# Mutations in an antibody Fv designed against ParE toxin

The target is the ParE toxin of the type II toxin-antitoxin system parDE from Algoriphagus.

Target sequence: MEFVWTYNASEEYIQILEYLEKKWSLRVANKFVQDVDEKLELLLTNYYTFQKVEEKKVQKFLINKHITLFYLVEGKKIVLLHFWNNSQDPNKLSL

Starting Fv, with the heavy chain (HC) and light chain (LC) each numbered sequentially: VH: QVQLQQSGAELVKPGASVKLSCKASGYENPMVTINWVRQRPEQGLEWIGWIRTMDGSTQYNEKFKGKATLTTDTSSSTAYMQLSRLTSEDSAVYFCARKDTPLQREYWGQGTLVTVSA VL: DIVMTQSPATLSVTPGDRVSLSCRASQSIDGGLHWYQQKSHESPRLLIKYAKILASGIPSRFSGSGSGSDFTLSINSVEPEDVGVYYCQNYNYRTQTFGAGTKLELK

All structures and binding effects described here are computed predictions, not measurements.

## HC I34→M + HC M54→F

This variant is expected to be a stronger binder than the starting Fv and becomes the working design. In CDR-H2, HC M54 touches only target S10, whereas phenylalanine spreads across Y7, S10, E11 and I14. HC position 34 in CDR-H1 has no stable contact with either side chain. Elsewhere, HC Y27 gains target E2, and HC L103 loses packing against target D37, L40 and E41. Broader coverage of the helix by the ring may explain the gain, although neither mutation is tested alone.

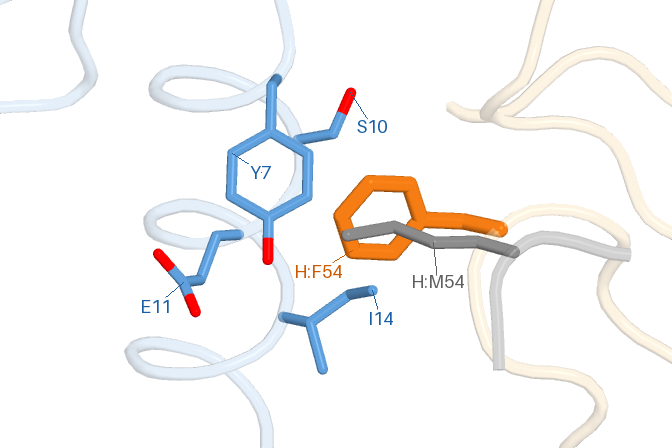
HC M54→F beside target Y7, S10, E11 and I14, with the old side chain gray, the new one orange and target residues blue. Each close-up shows one of several predicted models, with close polar atoms joined by dashes; the text counts only contacts that most of the models share.

## HC F54→M + LC N92→D

The pair underperforms in silico and is dropped. HC M54 now reaches the same target residues as phenylalanine, and HC L103 gains contacts with target F3, D37 and E41. In CDR-L3, however, LC N92 rests against target N30, while aspartate only grazes L26 and N30. That looser fit could contribute to the loss.

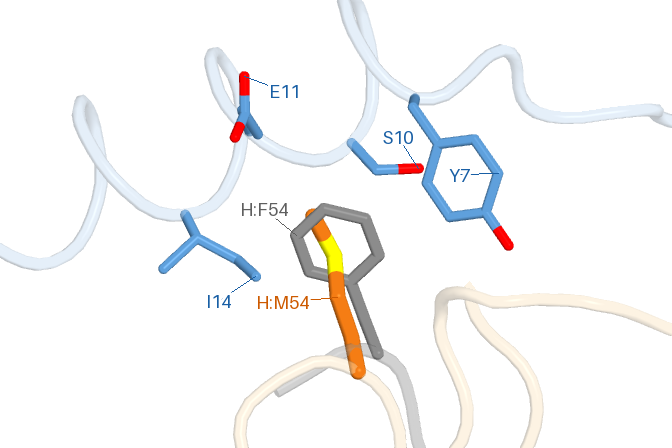
HC F54→M with target Y7, S10, E11 and I14.

## HC F54→W + HC R105→Y + LC Y50→L

These mutations are predicted to destabilize the complex, so the working design stands. The bulkier HC W54 keeps target Y7, E11 and I14 but loses S10, suggesting a poorer fit to the helix. LC L50 in CDR-L2 preserves the tyrosine's contacts with target Q34 and D37, and HC position 105 stays marginal to target M1. CDR-L1 gains backbone hydrogen bonds to target Q34, while HC Y27 loses target E2. No single cause stands out.

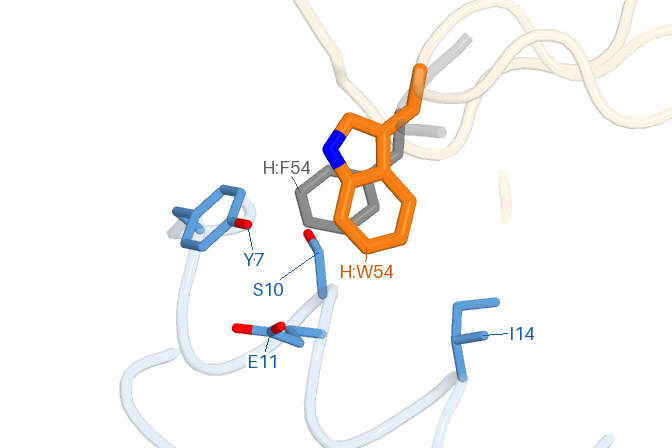
HC F54→W with target Y7, S10, E11 and I14.

## HC L103→K + LC Y93→N

This variant is expected to be a much weaker binder and is discarded. It cannot be placed reliably on the target, so its contacts are unknown. In the working design, LC Y93 lies against target L17, E21, L26 and A29, with a backbone hydrogen bond to N30, while HC L103 in CDR-H3 only brushes target D37. Asparagine probably cannot cover the tyrosine's largely nonpolar patch, but a charged lysine in CDR-H3 could also be responsible.

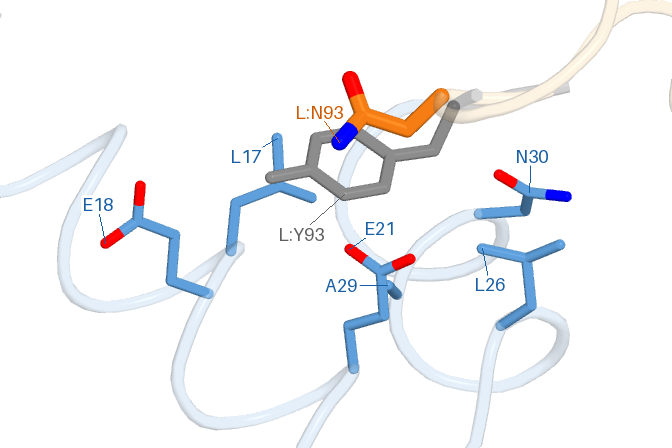
LC Y93→N with target L17, E18, E21, L26, A29 and N30.

## HC R52→I + LC G31→P

The combination is expected to hurt substantially and is not kept. HC R52 in CDR-H2 leans on target I14, a contact that the shorter isoleucine loses. LC P31 sits more closely against target Q34 than glycine does, but neighboring LC D30 loses its salt bridge to target R27. Lost reach in CDR-H2 and a proline-constrained CDR-L1 are both plausible causes.

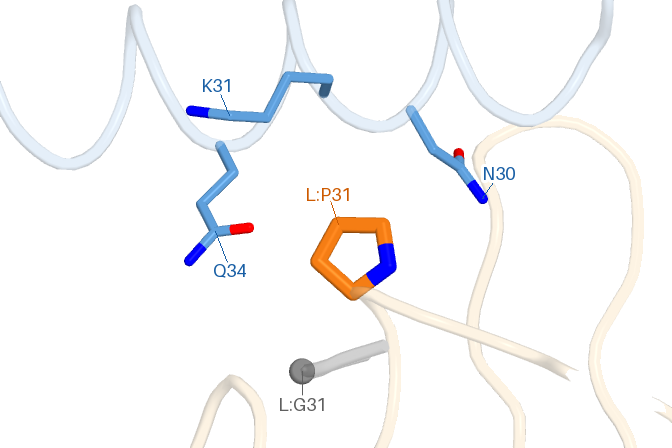
LC G31→P with target N30, K31 and Q34.

## HC R52→Y + LC I53→K

This variant underperforms the working design in silico and is set aside. HC Y52 maintains contact with target I14. LC position 53 in CDR-L2 trades a glancing contact with target E38 for a salt bridge to D37, and the HC L103 backbone also bonds to D37. These contacts do not explain the loss, though removing arginine's charge near acidic target E18 may matter.

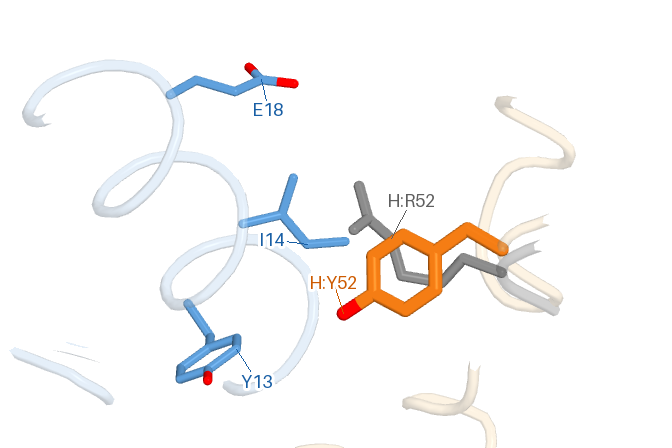
HC R52→Y with target Y13, I14 and E18.

## HC T101→M + HC Q104→N

Together, these CDR-H3 mutations are predicted to stabilize the complex, and both enter the working design. HC M101 keeps the threonine's backbone hydrogen bond to target W5 and its packing against Y13. HC Q104 contacts target F3 and E41 and hydrogen-bonds to D37, whereas the shorter asparagine hardly reaches D37. HC L103 meanwhile gains packing against F3 and D37 and a backbone hydrogen bond to D37, while LC K49 loses its salt bridge to E41. The loop may seat better with leucine occupying this surface, and methionine may suit aromatic Y13, but the effects cannot be separated.

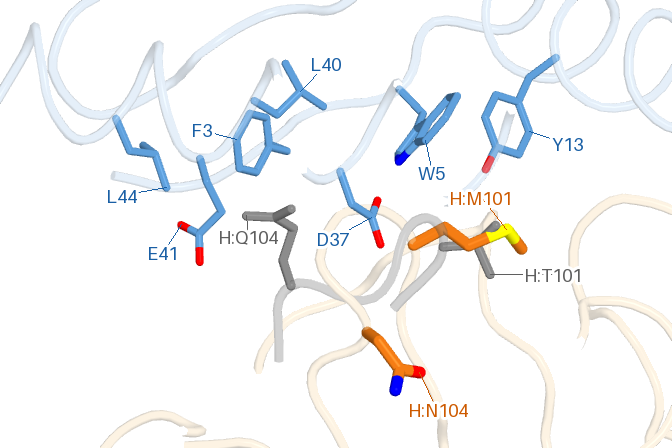
HC T101→M + HC Q104→N with target F3, W5, Y13, D37, L40, E41 and L44.

## HC Y27→A + LC D30→T + LC I53→T

Predicted binding is essentially unchanged, and the working design is retained. Alanine removes the contact of HC Y27 with target E2 and its hydrogen bond to the F3 backbone. LC T30 still touches target R27 but cannot form the aspartate's salt bridge. LC position 53 has no lasting contact before or after. The lost interactions appear dispensable, perhaps because water competes well for such polar groups.

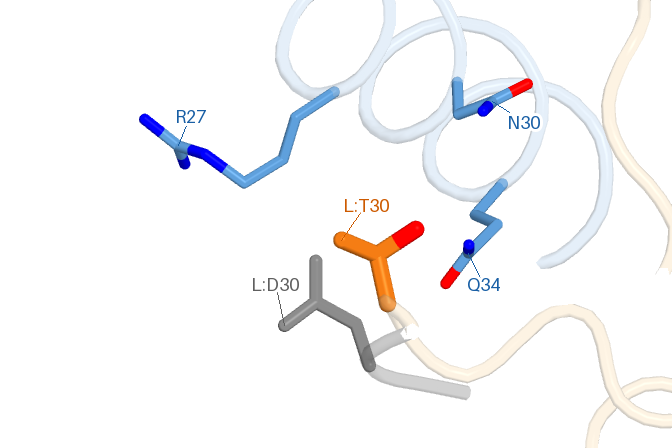
LC D30→T with target R27, N30 and Q34.

## HC Y27→D + HC R52→G + LC S28→D

This set is predicted to destabilize the complex severely and is rejected. HC D27 loses target E2 and F3, and HC G52 loses target I14. Salt bridges form between LC D28 and target R27, which serine only skims, and between LC K49 and target E41, but they do not compensate. Because the variant containing HC Y27→A tolerates the same loss at position 27, suspicion falls on removing HC R52, although the added negative charges may contribute.

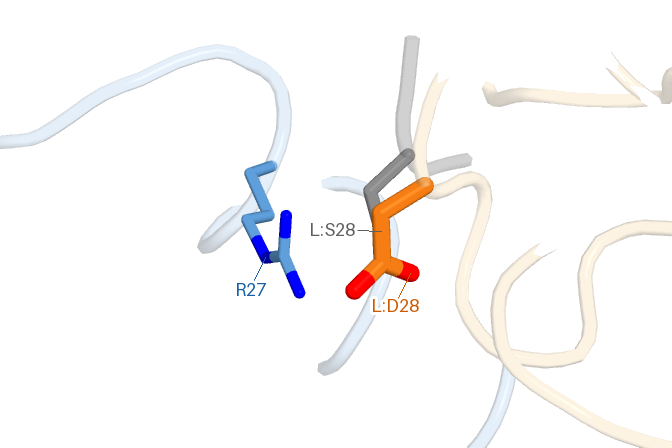
LC S28→D with target R27.

## HC N29→L + HC P102→Y + LC S28→Q

A weaker binder is expected from these mutations, and none is carried forward. HC Y102 contacts target F3, W5 and L40, as proline does, but HC M101 loses its backbone hydrogen bond to W5 and HC L103 loses L40. Proline may hold CDR-H3 in the shape those neighbors need. HC position 29 shifts a faint contact from target W5 to F3, and LC Q28 loses the serine's slight contact with target R27.

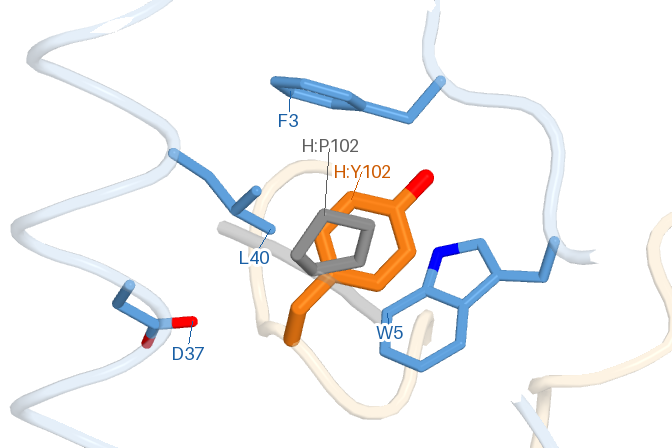
HC P102→Y with target F3, W5, D37 and L40.

## HC S57→A + LC R94→Y + LC T95→P

This variant outperforms the working design in silico and replaces it. LC Y94 stays against target L26 but gives up the arginine's packing and salt bridge with E21. Neither HC position 57 nor LC position 95 contacts the target consistently, before or after. Contacts shift along CDR-L3: LC Y91 gains packing and a backbone hydrogen bond at target N30, LC N92 moves from L26 to R27, and LC Y93 loses L17. HC L103 also loses target L40. The benefit may come from a reseated CDR-L3, possibly stiffened by proline, but cannot be assigned to one mutation.

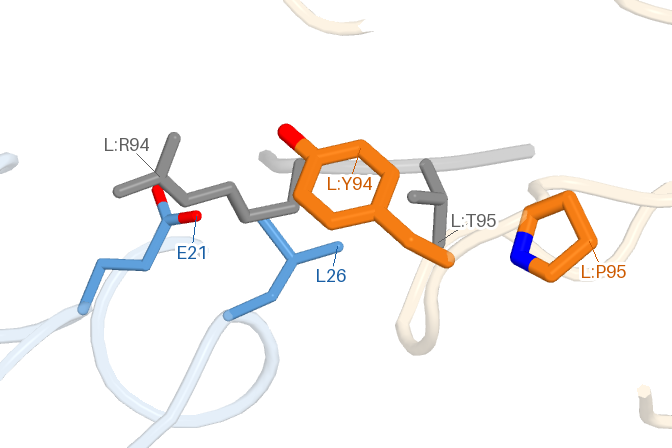
LC R94→Y + LC T95→P with target E21 and L26, the old binder superimposed on the new pose.

## HC F54→M + LC N92→D

In the current background, this pair is expected to neither help nor hurt, and it is not adopted. HC M54 loses target Y7 but keeps S10, E11 and I14. LC D92 reproduces the asparagine's contact with target R27 and its hydrogen bond to N30. The contrast with the pair's earlier loss suggests that the reseated CDR-L3 accommodates aspartate better, perhaps because it now lies beside positively charged R27.

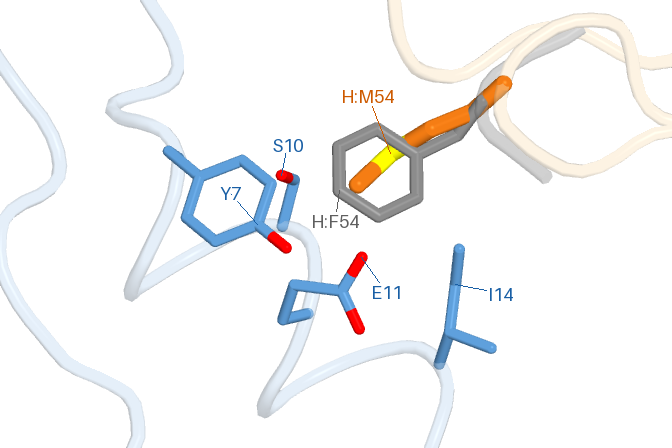
HC F54→M with target Y7, S10, E11 and I14.

## HC F54→M + LC Y50→G

The variant performs about as well in silico as the working design, which stays in place. HC M54 covers target Y7, S10, E11 and I14, as phenylalanine does. LC G50 leaves only a trace of the tyrosine's contact with target Q34. Neither aromatic ring appears essential in this background.

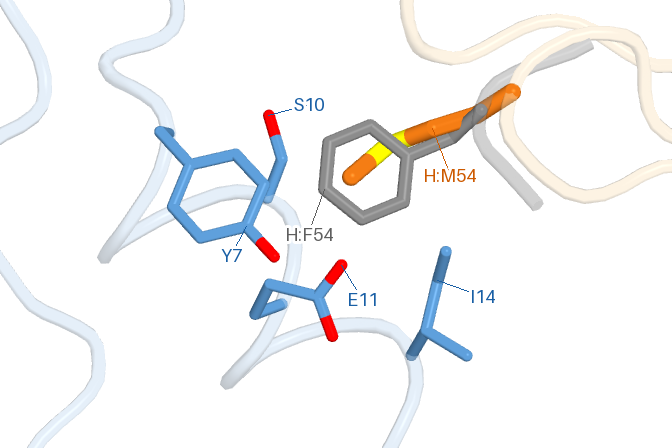
HC F54→M with target Y7, S10, E11 and I14.

## LC Y91→F + LC Y93→I

No appreciable change in stability is predicted, and the working design is kept. LC F91 preserves both the packing and the backbone hydrogen bond at target N30, neither of which needs the tyrosine hydroxyl. LC Y93 now only skirts target L26 and R27, as does isoleucine, which probably explains why it can be replaced. The LC S28 backbone gains a hydrogen bond to R27 without evident benefit.

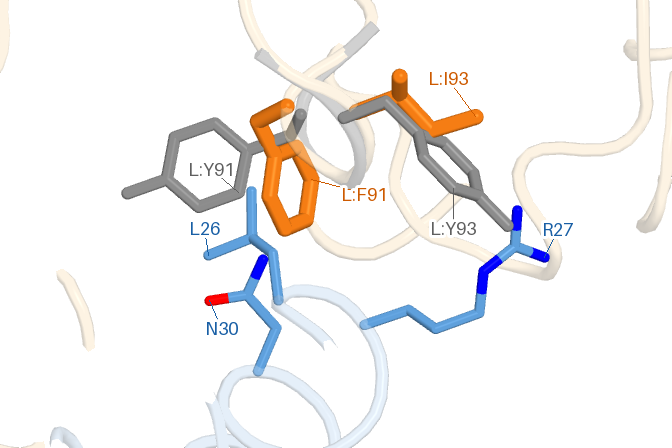
LC Y91→F + LC Y93→I with target L26, R27 and N30.

## HC L103→N + LC N92→I

These mutations are expected to hurt greatly and are discarded. No dependable bound structure emerges. In the working design, HC L103 nestles against target F3, D37 and E41 and bonds to D37 through its backbone, while LC N92 touches target R27 and hydrogen-bonds to N30. The variant removes both a nonpolar side chain and a polar amide, and either loss could matter. Both polar replacements of HC L103 accompany the loss of a reliable pose, although neither is tested alone.

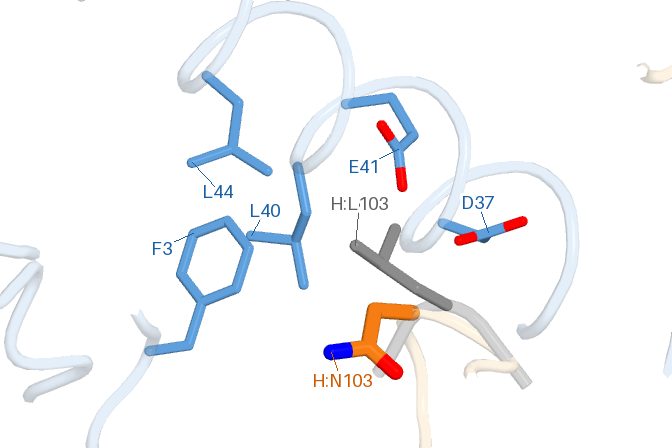
HC L103→N with target F3, D37, L40, E41 and L44.

## Final design

The best design carries HC I34→M + HC M54→F + HC S57→A + HC T101→M + HC Q104→N + LC R94→Y + LC T95→P. It is expected to be a much stronger binder than the starting Fv, and its interface is modelled with confidence.

Final sequence: VH: QVQLQQSGAELVKPGASVKLSCKASGYENPMVTMNWVRQRPEQGLEWIGWIRTFDGATQYNEKFKGKATLTTDTSSSTAYMQLSRLTSEDSAVYFCARKDMPLNREYWGQGTLVTVSA VL: DIVMTQSPATLSVTPGDRVSLSCRASQSIDGGLHWYQQKSHESPRLLIKYAKILASGIPSRFSGSGSGSDFTLSINSVEPEDVGVYYCQNYNYYPQTFGAGTKLELK

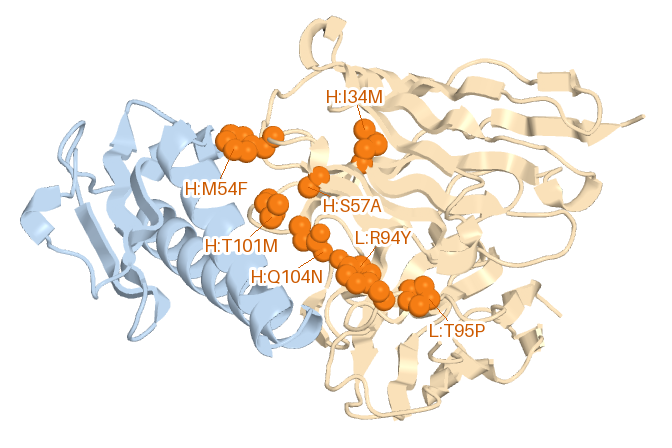
The whole final complex, with the target pale blue, the binder pale orange and side chains that differ from the start shown as orange spheres.

## What the predictions favor

The predictions favor a nonpolar CDR-H3 against target F3, W5, Y13 and L40. HC M101, P102 and L103 supply that packing, along with backbone hydrogen bonds to target W5 and D37, and are followed by a short asparagine at HC position 104. Along the target helix from Y7 to I14, the favored arrangement is HC M31 plus phenylalanine at HC position 54, where methionine is tolerated in the final background. HC R52 provides both reach to target I14 and, in the final model, a salt bridge to E18.

On the light chain, CDR-L3 is best modelled against target L26, R27 and N30, with an aromatic residue at position 91, asparagine or aspartate at 92, and tyrosine and proline at 94 and 95. The side chains of HC Y27, LC D30 and LC Y50 appear more negotiable.

The predictions argue against replacing HC R52 or P102, placing polar residues at HC position 103, and probably against tryptophan at HC position 54, proline at LC position 31 or isoleucine at LC position 92. These inferences all come from combined mutations. An added salt bridge is a poor guide on its own: here, variants that gain one can lose predicted affinity, and variants that give one up can improve.